Engineer: The target is an RNA polymerase ECF-type sigma factor from Flavobacteriaceae, possibly just one domain: MLSLFYPIVLNYKEQFTLSEKELIERCCKQDLRAQSELYQLFADKLFHVCLKYSKNYEDAEDTLQDSFLSIFSKIHQYKKKGSFEGWMKRVVINTALQKYRSKAMLNTVPEENIEEGTGEINFEKENISVDYLLSLIQELPDRYRLVFNLYVLDRFSHKEIAAMLKISEGTSKSNLSRARCFLKQKIEANQHIEK

The starting binder is a nanobody, numbered sequentially rather than by an antibody scheme: QVQLVETGGGLVQPGGSLKLSCAASGSISRIGMMGWYRQAPGKQRELVATMIGKRFTFSEDSVKGRFTISRDNAKNTVYLQMNSLKPEDTAVYYCNALVSGSSGRQYWGQGTQVTVSS

Here is the predicted structure of the unmutated complex.
């Protein structure tokens, strides 16, 4: 009778998660094991942040890699004001936005040629899954996707968004309106074509 | 279920080279991190090298400059090129992977023996 050998789950405390404080301190010292465990604990959550700011999976994975480089290099700057997860999310958002800050297209489209949406979208009322919503957000043009995520999902003001993207507040408001219109039209078209 | 299979171990003289390979199969849609550990008899398993994505590599100081980790994401395969091997590198080498969306679950291969002796 033959049996397959499977890897033994390690029982040492060093194989399990560290306390958050200990993990941060060791990452500040560039401890390889601590850095690996930080990635294991937060990669999934931070990847979801990358996904909503990205047009596809490959772009999101690239952003996640760049984000962890930034987190590891900047972790000594975390001053424990607010949650550590919140601090890392802010690093991820900033990393995602870097890809677009030099693109002139964030500043331009004649606003008079764009239909403006006036209402908020109630995703629970529309019976829309999170995965479907994510796919629609990924279909948005870059400039609309960024403003929609920052304003609607991550609760930044138009003033903050203007500073972060180096655009006017008017452009931020217009891009949000266009994003809402795009999403509303996609949702309504899907309900109409539903068979 | 992820399965990891290591190959490329064997017996080699000091100063020699080996290339280890670890192929992942099964439910492998998002392997974000792969790496190599080793365990000598009577010792704790220690990290040798790891790779996150395509660009982030971490190596222990004792193997830096001698061992090179690389990854073929299309094949979900990680490699460890081991050069200038020393008797102290003798160990069972284990492949490790972290699958995204598995709540941090790690998967391990069965190991491949590397023996460095004259």
């Amino acid at each position: 009778m033959l049996s397959l050998f499977y890897p033994i789950v390690l029982n040492y405390k060093e194989q399990f998660t560290l306390s958050e404080k200990e993990l941060i301190e060791r990452c500040c010292k560039q401890d390889l094991r601590a850095q690996s465990e930080l990635y294991q604990l937060f990669a999934d959550k931070l990847f979801h942040v990358c996904l909503k700011y990205s047009k596809n999976y490959e772009d999101a994975e690239d952003t996640l890699q760049d984000s962890f480089l930034s987190i590891f290099s900047k972790i000594h700057q975390y001053k424990k004001k607010g949650s550590f997860e919140g601090w890392m999310k802010r690093v991820v958002i900033n990393t995602a936005l870097q890809k677009y800050r030099s693109k002139a297209m964030l500043n331009t489209v004649p606003e008079e040629n764009i239909e403006e949406g006036t209402g908020e979208i109630n995703f629970e009322k529309e019976n829309i899954s999170v995965d479907y919503l994510l796919s629609l957000i990924q279909e948005l043009p870059d400039r609309y996707r960024l403003v929609f995520n920052l304003y609607v999902l991550d609760r930044f003001s138009h003033k903050e968004i203007a500073a972060m993207l180096k655009i006017s507040e008017g452009t931020s408001k217009s891009n949000l309106s266009r994003a809402r219109c795009f999403l509303k039209q996609k949702i309504e078209a899907n309900q109409h074509i539903e068979k | 279920q992820v399965q990891l299979v290591e190959t490329g171990g064997g017996l080699v003289q000091p100063g020699g080279s080996l290339k280890l390979s670890c192929a992942a199969s099964g439910s492998i849609s998002r392997i974000g991190m792969m790496g190599w550990y080793r365990q000598a008899p009577g010792k704790q398993r220690e990290l040798v090298a790891t790779m996150i994505g395509k660009r982030f590599t971490f190596s222990e100081d004792s193997v830096k400059g001698r061992f090179t980790i690389s990854r073929d994401n299309a094949k979900n395969t990680v490699y460890l090129q081991m050069n200038s091997l020393k008797p102290e590198d003798t160990a069972v080498y284990y492949c490790n992977a972290l699958v995204s969306g598995s709540s941090g679950r790690q998967y391990w291969g069965q190991g491949t023996q590397v023996t460095v002796s004259s």

How does it sit?

Analyst: It has no dependable modelled position on the target. All structures and binding effects here come from computation, not measurement. Each round is compared with the incumbent, the best design so far.

Engineer: The first round is Phe56Leu + Phe58Leu in the binder's CDR2, with no established contacts to lose. Should I prioritize it?

Analyst: Yes, predicted binding rises greatly, and this becomes the incumbent. The nanobody settles against target helices, with Leu56 on the target's Phe68, Leu69 and Phe72, and Leu58 on its Leu32, Gln35 and Phe72. Leucines probably fit this largely hydrophobic patch better than rigid rings, though their individual shares are unknown.

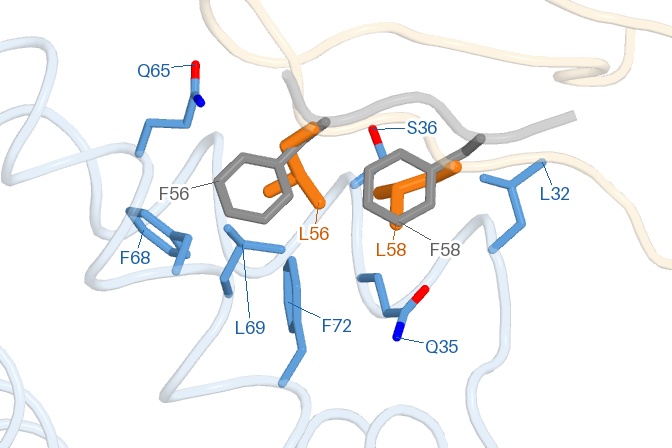
Phe56Leu + Phe58Leu near target Leu32, Phe68, Leu69 and Phe72, with old side chains gray, new ones orange and target residues blue. Throughout, dashed lines are the polar contacts of just the one model drawn; only those that persist from model to model count as bonds in the text.

Engineer: In CDR2, Ile52 rests on target Tyr39. Arg55 lies against target Gln65, hydrogen-bonds to it through backbone and forms a salt bridge with target Asp66. Is binding gained or reduced with Ile52Lys + Arg55Lys?

Analyst: Sharply reduced in the prediction, with no reliable placement left. Lysine may suit the aromatic neighbour poorly, or fail to reproduce arginine's broad charged tip.

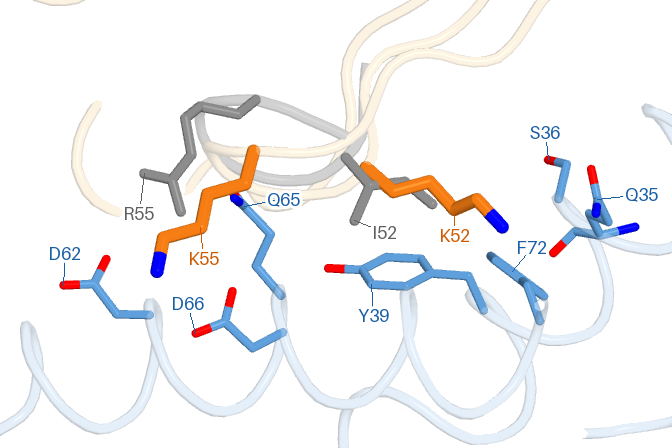
Ile52Lys + Arg55Lys laid onto the earlier pose, near target Tyr39, Gln65 and Asp66.

Engineer: Next is Gly32Arg + Arg55Pro + Leu58Met + Leu98Ile. Besides Arg55 and Leu58, this replaces CDR1's Gly32, whose backbone hydrogen-bonds to target Tyr39, and CDR3's Leu98, which contacts target Tyr39 and Gln40. Is it worse than the incumbent?

Analyst: Yes, it is predicted to bind far worse. The nanobody shifts, and Arg32 gains salt bridges to target Asp44 and Glu61. But Pro55 only grazes Gln65, Met58 loses Phe72 and Ile98 loses Tyr39. The new charge pairs apparently cannot offset the combined losses.

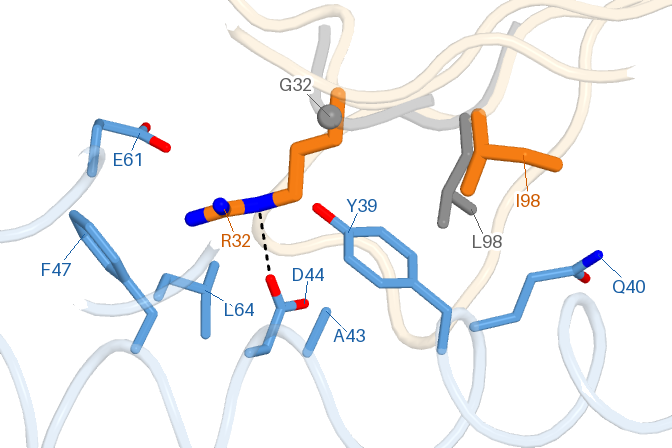
Gly32Arg and Leu98Ile near target Tyr39, Gln40, Asp44 and Glu61.

Engineer: Should I prioritize Gly32Ala alone, at that backbone bond to Tyr39?

Analyst: No, expected binding falls steeply. Alanine merely brushes Tyr39 without the bond, and the binder's Arg30 leaves target Tyr57. The loop may need glycine's small size or unusual backbone freedom.

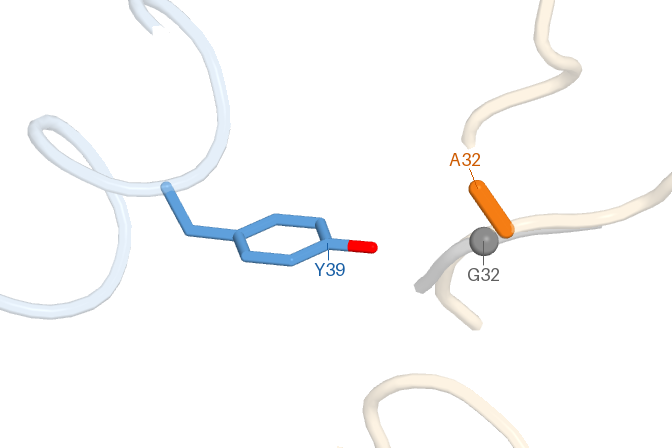
Gly32Ala beside target Tyr39.

Engineer: CDR3's Arg105 has no lasting target contact. Is binding gained or reduced with Arg105Lys?

Analyst: Neither; the prediction is about unchanged, so the incumbent stays. Lysine is equally unengaged. Arg30 again leaves Tyr57, suggesting that contact matters little.

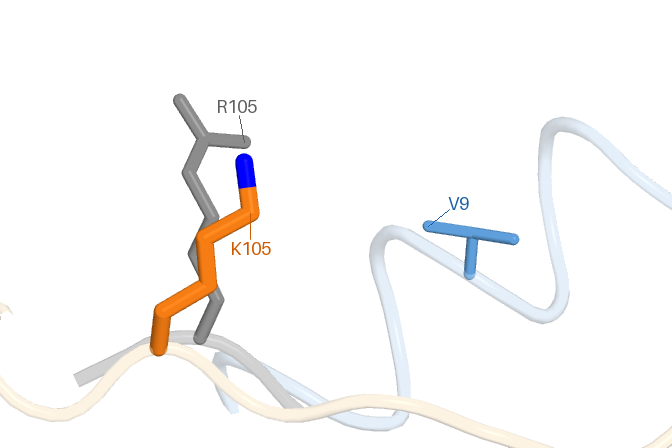
Arg105Lys with target Val9.

Engineer: Now Arg30Gln + Arg55Ile + Leu56Phe + Ser59Asp. CDR1's Arg30 touches target Phe47 and Tyr57 and pairs with Glu61, while CDR2's Ser59 skims target Leu32. Arg55 and Leu56 sit as before. Is this a worse binder?

Analyst: Yes, far worse by prediction, and it finds no settled position. Removing arginines and adding aspartate plausibly hurts against an acidic surface, but the restored phenylalanine could also contribute.

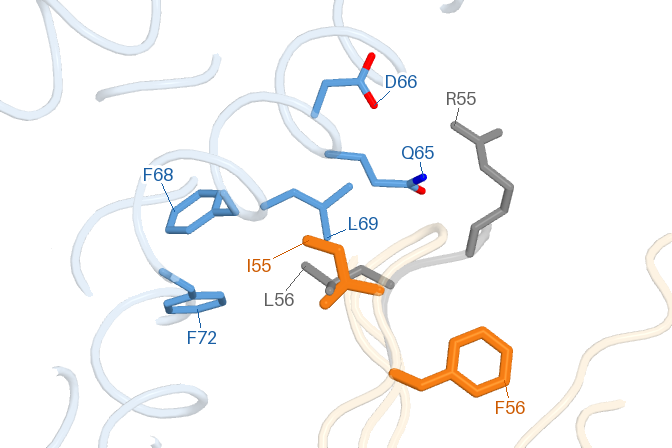
Leu56Phe and Arg55Ile laid onto the earlier pose, near target Gln65, Asp66, Leu69 and Phe72.

Engineer: Arg55Leu changes only the residue holding target Gln65 and Asp66. Should I prioritize it?

Analyst: No, computed binding drops heavily. Leucine keeps the packing and backbone bond with Gln65 but cannot pair with Asp66. A new salt bridge from binder Lys54 to target Asp62 does not compensate. Arginine's charged tip therefore looks important at 55.

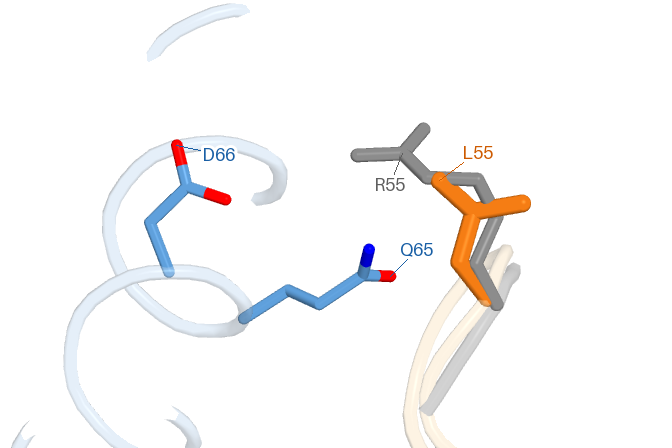
Arg55Leu beside target Gln65 and Asp66.

Engineer: Back at the glycine bonded to Tyr39, is binding gained or reduced with Gly32Val?

Analyst: Greatly reduced, the prediction says, and the placement becomes uncertain. As with alanine, a side chain here seems to crowd or strain the loop.

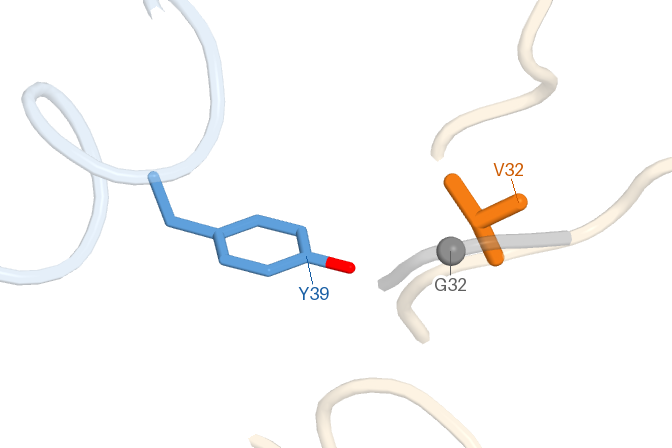
Gly32Val beside target Tyr39.

Engineer: CDR1's Met33 lies on target Tyr39 and Gln40, and Leu58 on target Leu32, Gln35 and Phe72. Is Met33Ala + Leu58Phe worse than the incumbent?

Analyst: Yes, it is expected to bind much worse, with no trustworthy arrangement. Alanine may leave a gap, and phenylalanine may overfill the space at 58; either could be responsible.

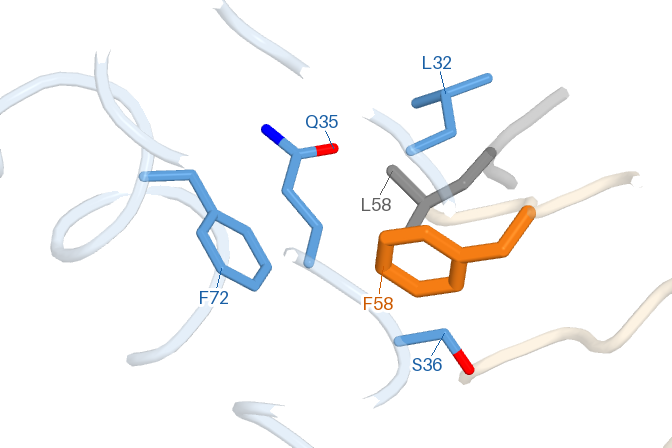
Leu58Phe near target Leu32, Gln35 and Phe72.

Engineer: CDR3's Ser102 only brushes target Asp44. Should I prioritize Ser102Arg?

Analyst: There is no particular reason to; predicted binding is much the same, and the incumbent stays. The nanobody shifts, and arginine rests on target Leu41. Binder Ile31 takes over Gly32's bond to Tyr39 and reaches target Ala43 and Phe47, while Leu98 loses Tyr39 and binder Gln106 loses its bond to Gln40. The trades seem to cancel.

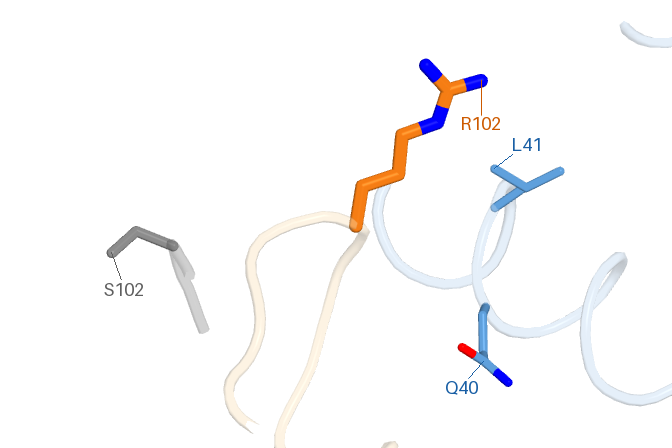
Ser102Arg near target Gln40 and Leu41, with the old binder laid onto the new pose.

Engineer: Leu58Phe + Arg105Glu replaces the leucine against target Leu32, Gln35 and Phe72, and the unengaged arginine. Is binding gained or reduced?

Analyst: Strongly reduced in the model, with no clear docking position. Every design with Phe58 has lacked one, which casts suspicion on the ring, though the charge reversal could matter too.

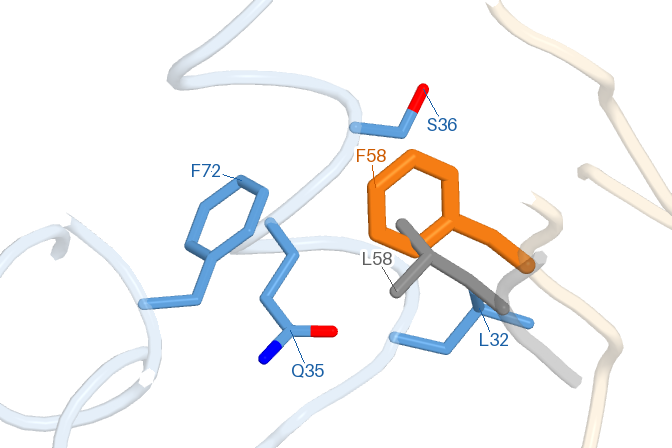
Leu58Phe beside target Leu32, Gln35, Ser36 and Phe72.

Engineer: Arg55Gly + Leu56Lys replaces the partner of Gln65 and Asp66, and the leucine on Phe68, Leu69 and Phe72. Does it bind worse?

Analyst: Yes, far worse, as predicted here. The nanobody moves, glycine scarcely reaches Gln65, and lysine lies along Gln65 and Leu69, away from both phenylalanines. Losing a salt bridge while putting charge beside a hydrophobic patch probably explains it.

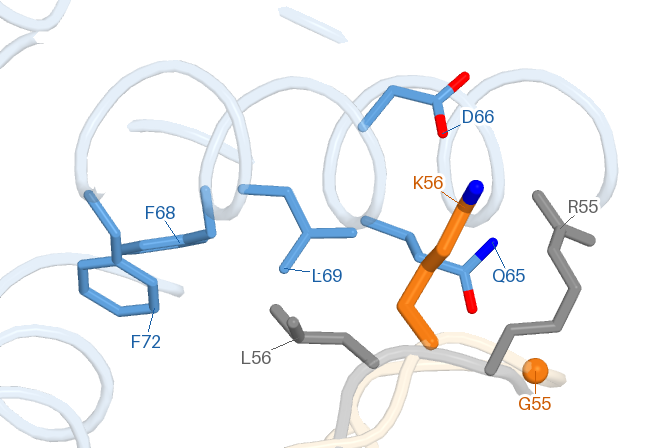
Arg55Gly + Leu56Lys near target Gln65, Asp66, Phe68, Leu69 and Phe72.

Engineer: CDR2's Lys54 has a salt bridge to target Glu58 and a backbone hydrogen bond to Gln65. Should I prioritize Lys54Thr?

Analyst: Yes, predicted binding rises, making this the incumbent. Threonine gives up Glu58 but keeps the backbone bond and adds a hydrogen bond to Gln65. In this arrangement, a short polar contact may be worth more than a flexible lysine's salt bridge.

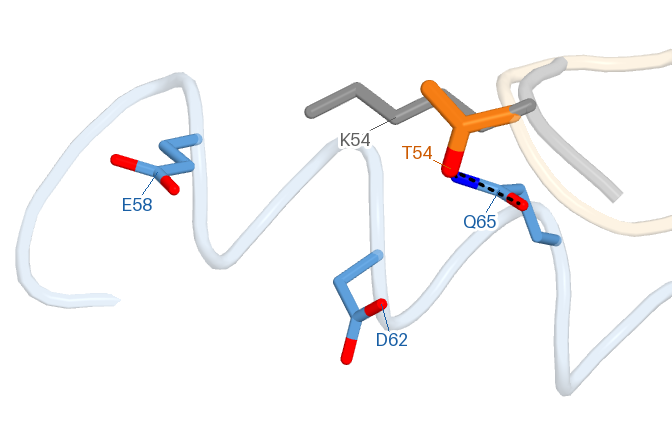
Lys54Thr near target Glu58, Asp62 and Gln65.

Engineer: Leu56 still covers Phe68, Leu69 and Phe72, and Ser59 skims target Leu32. Is binding gained or reduced with Leu56Gln + Ser59Tyr?

Analyst: Reduced, by prediction. Gln56 loses Phe68, and Tyr59 still hardly touches Leu32, although Arg55 adds a hydrogen bond to Gln65. A polar amide may suit the patch less well, but its effect is not isolated.

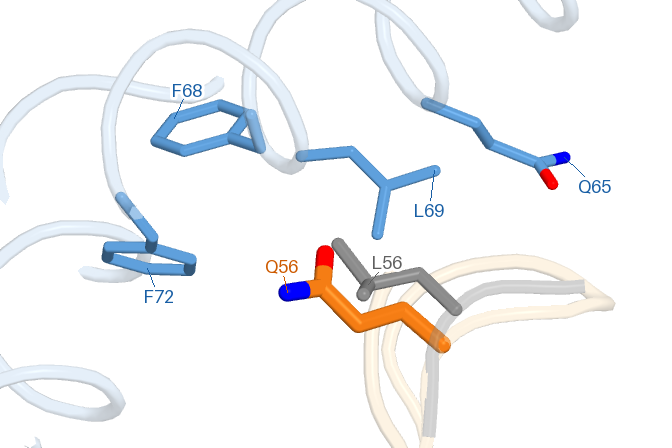
Leu56Gln near target Phe68, Leu69 and Phe72.

Engineer: Leu98 sits against target Tyr39 and Gln40. Is Leu98Arg worse than the incumbent?

Analyst: Yes, modelled binding is weaker. Arginine packs against and hydrogen-bonds to Gln40, but leaves Tyr39, and Gln106 loses its own bond to Gln40. With these neighbours, it seems to sacrifice packing for little net polar gain.

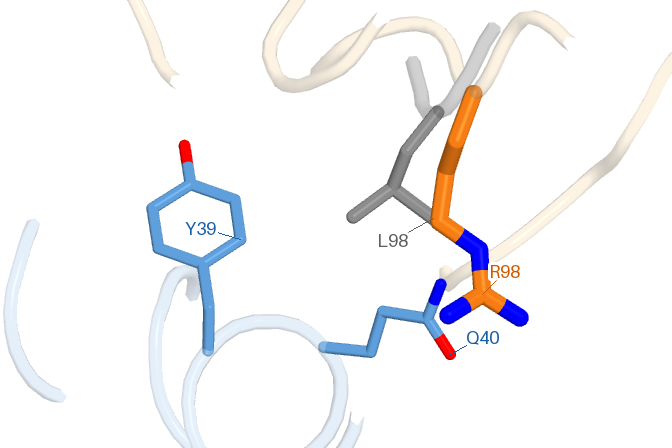
Leu98Arg beside target Tyr39 and Gln40.

Engineer: Ile52 rests on Tyr39, and Arg55 now pairs with both Asp62 and Asp66 while holding Gln65. Should I prioritize Ile52Tyr + Arg55Ser?

Analyst: No, expected binding plunges, and no convincing placement remains. Losing Arg55 could suffice, given the leucine result, so tyrosine's own effect is unclear.

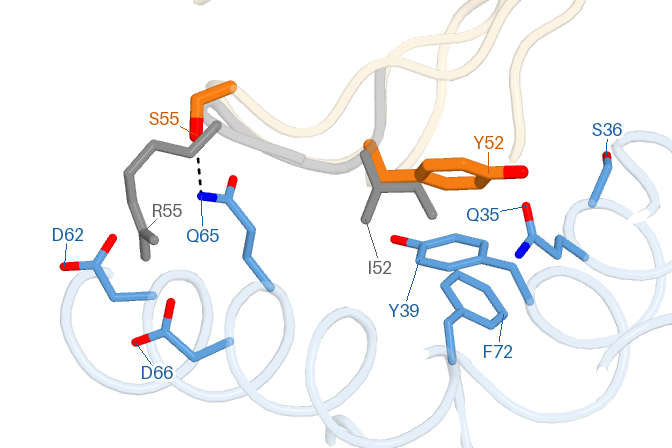
Ile52Tyr + Arg55Ser laid onto the earlier pose, near target Tyr39, Asp62, Gln65 and Asp66.

Engineer: Arg105 still has no stable partner. Is binding gained or reduced with Arg105Pro?

Analyst: Neither; computed binding holds about level, and the incumbent stays. The nanobody shifts and Ser102 gains a backbone hydrogen bond to target Asp44. Proline stays unengaged, which probably explains the tolerance.

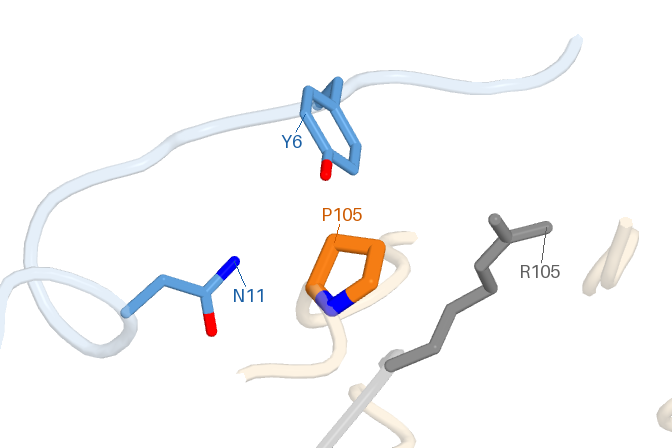
Arg105Pro with target Tyr6 and Asn11.

Engineer: Consider Met33Thr + Thr54Arg + Leu98Arg + Val99Gln. Met33 and Leu98 both touch Tyr39 and Gln40, Thr54 bonds to Gln65, and CDR3's Val99 has no regular contact. Is this worse than the incumbent?

Analyst: No, it is predicted to bind better and becomes the incumbent. In a shifted pose, Thr33 keeps Tyr39, Arg98 keeps Gln40, Arg54 retains only the backbone bond to Gln65, and Gln99 gains one to Gln40. Ile31 takes over Gly32's bond to Tyr39 and packs against target Phe47 and Leu64, while Leu56 leaves Phe68 and Phe72. Leu98Arg alone was unfavorable, so the gain may depend on the combined repositioning; no single substitution earns the credit.

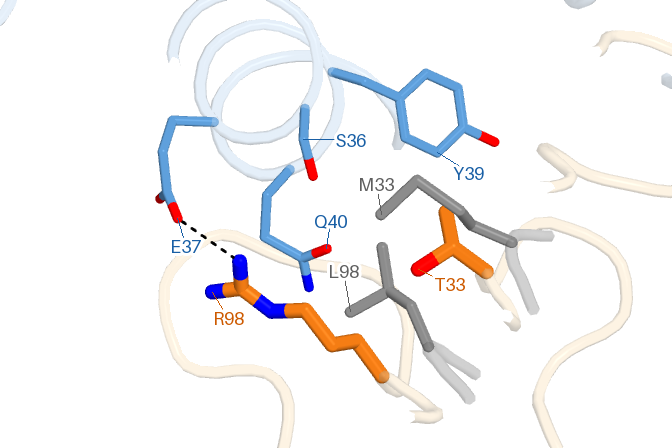
Leu98Arg and Met33Thr near target Ser36, Glu37, Tyr39 and Gln40.

Engineer: Which design is best overall?

Analyst: That last one, with a confident modelled interface and far better predicted binding than the start. It carries Met33Thr + Lys54Arg + Phe56Leu + Phe58Leu + Leu98Arg + Val99Gln: QVQLVETGGGLVQPGGSLKLSCAASGSISRIGTMGWYRQAPGKQRELVATMIGRRLTLSEDSVKGRFTISRDNAKNTVYLQMNSLKPEDTAVYYCNARQSGSSGRQYWGQGTQVTVSS

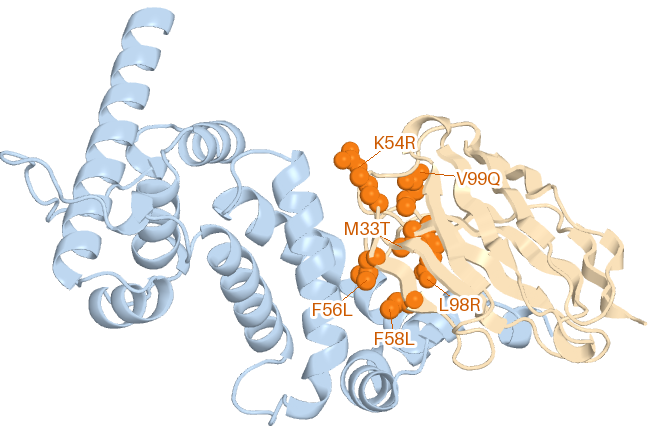
The final complex, with the target pale blue, the binder pale orange and side chains differing from the start as orange spheres.

Engineer: What does this target want from a binder?

Analyst: The predictions favor arginine at binder position 55, pairing with target Asp62 and Asp66, and leucines at 56 and 58, against target Leu69, Leu32 and Phe72. Backbone bonds from positions 54 to 56 hold target Gln65. Around target Tyr39, they favor a design with Ile31, Thr33 and Ile52, with Ile31 also covering target Phe47 and Leu64, and Arg30 pairing with Glu61 nearby. CDR3 residues 98 to 102 supply packing and hydrogen bonds, many through backbone, at target Gln40, Leu41 and Asp44.

They argue against replacing Arg55 or giving Gly32 a side chain. Less firmly, since these came in combinations, they disfavor phenylalanine at 58 and polar or charged residues at 56. Position 105 tolerates lysine or proline without predicted gain, and the best choices at 54 and 98 appear to depend on the substitutions around them.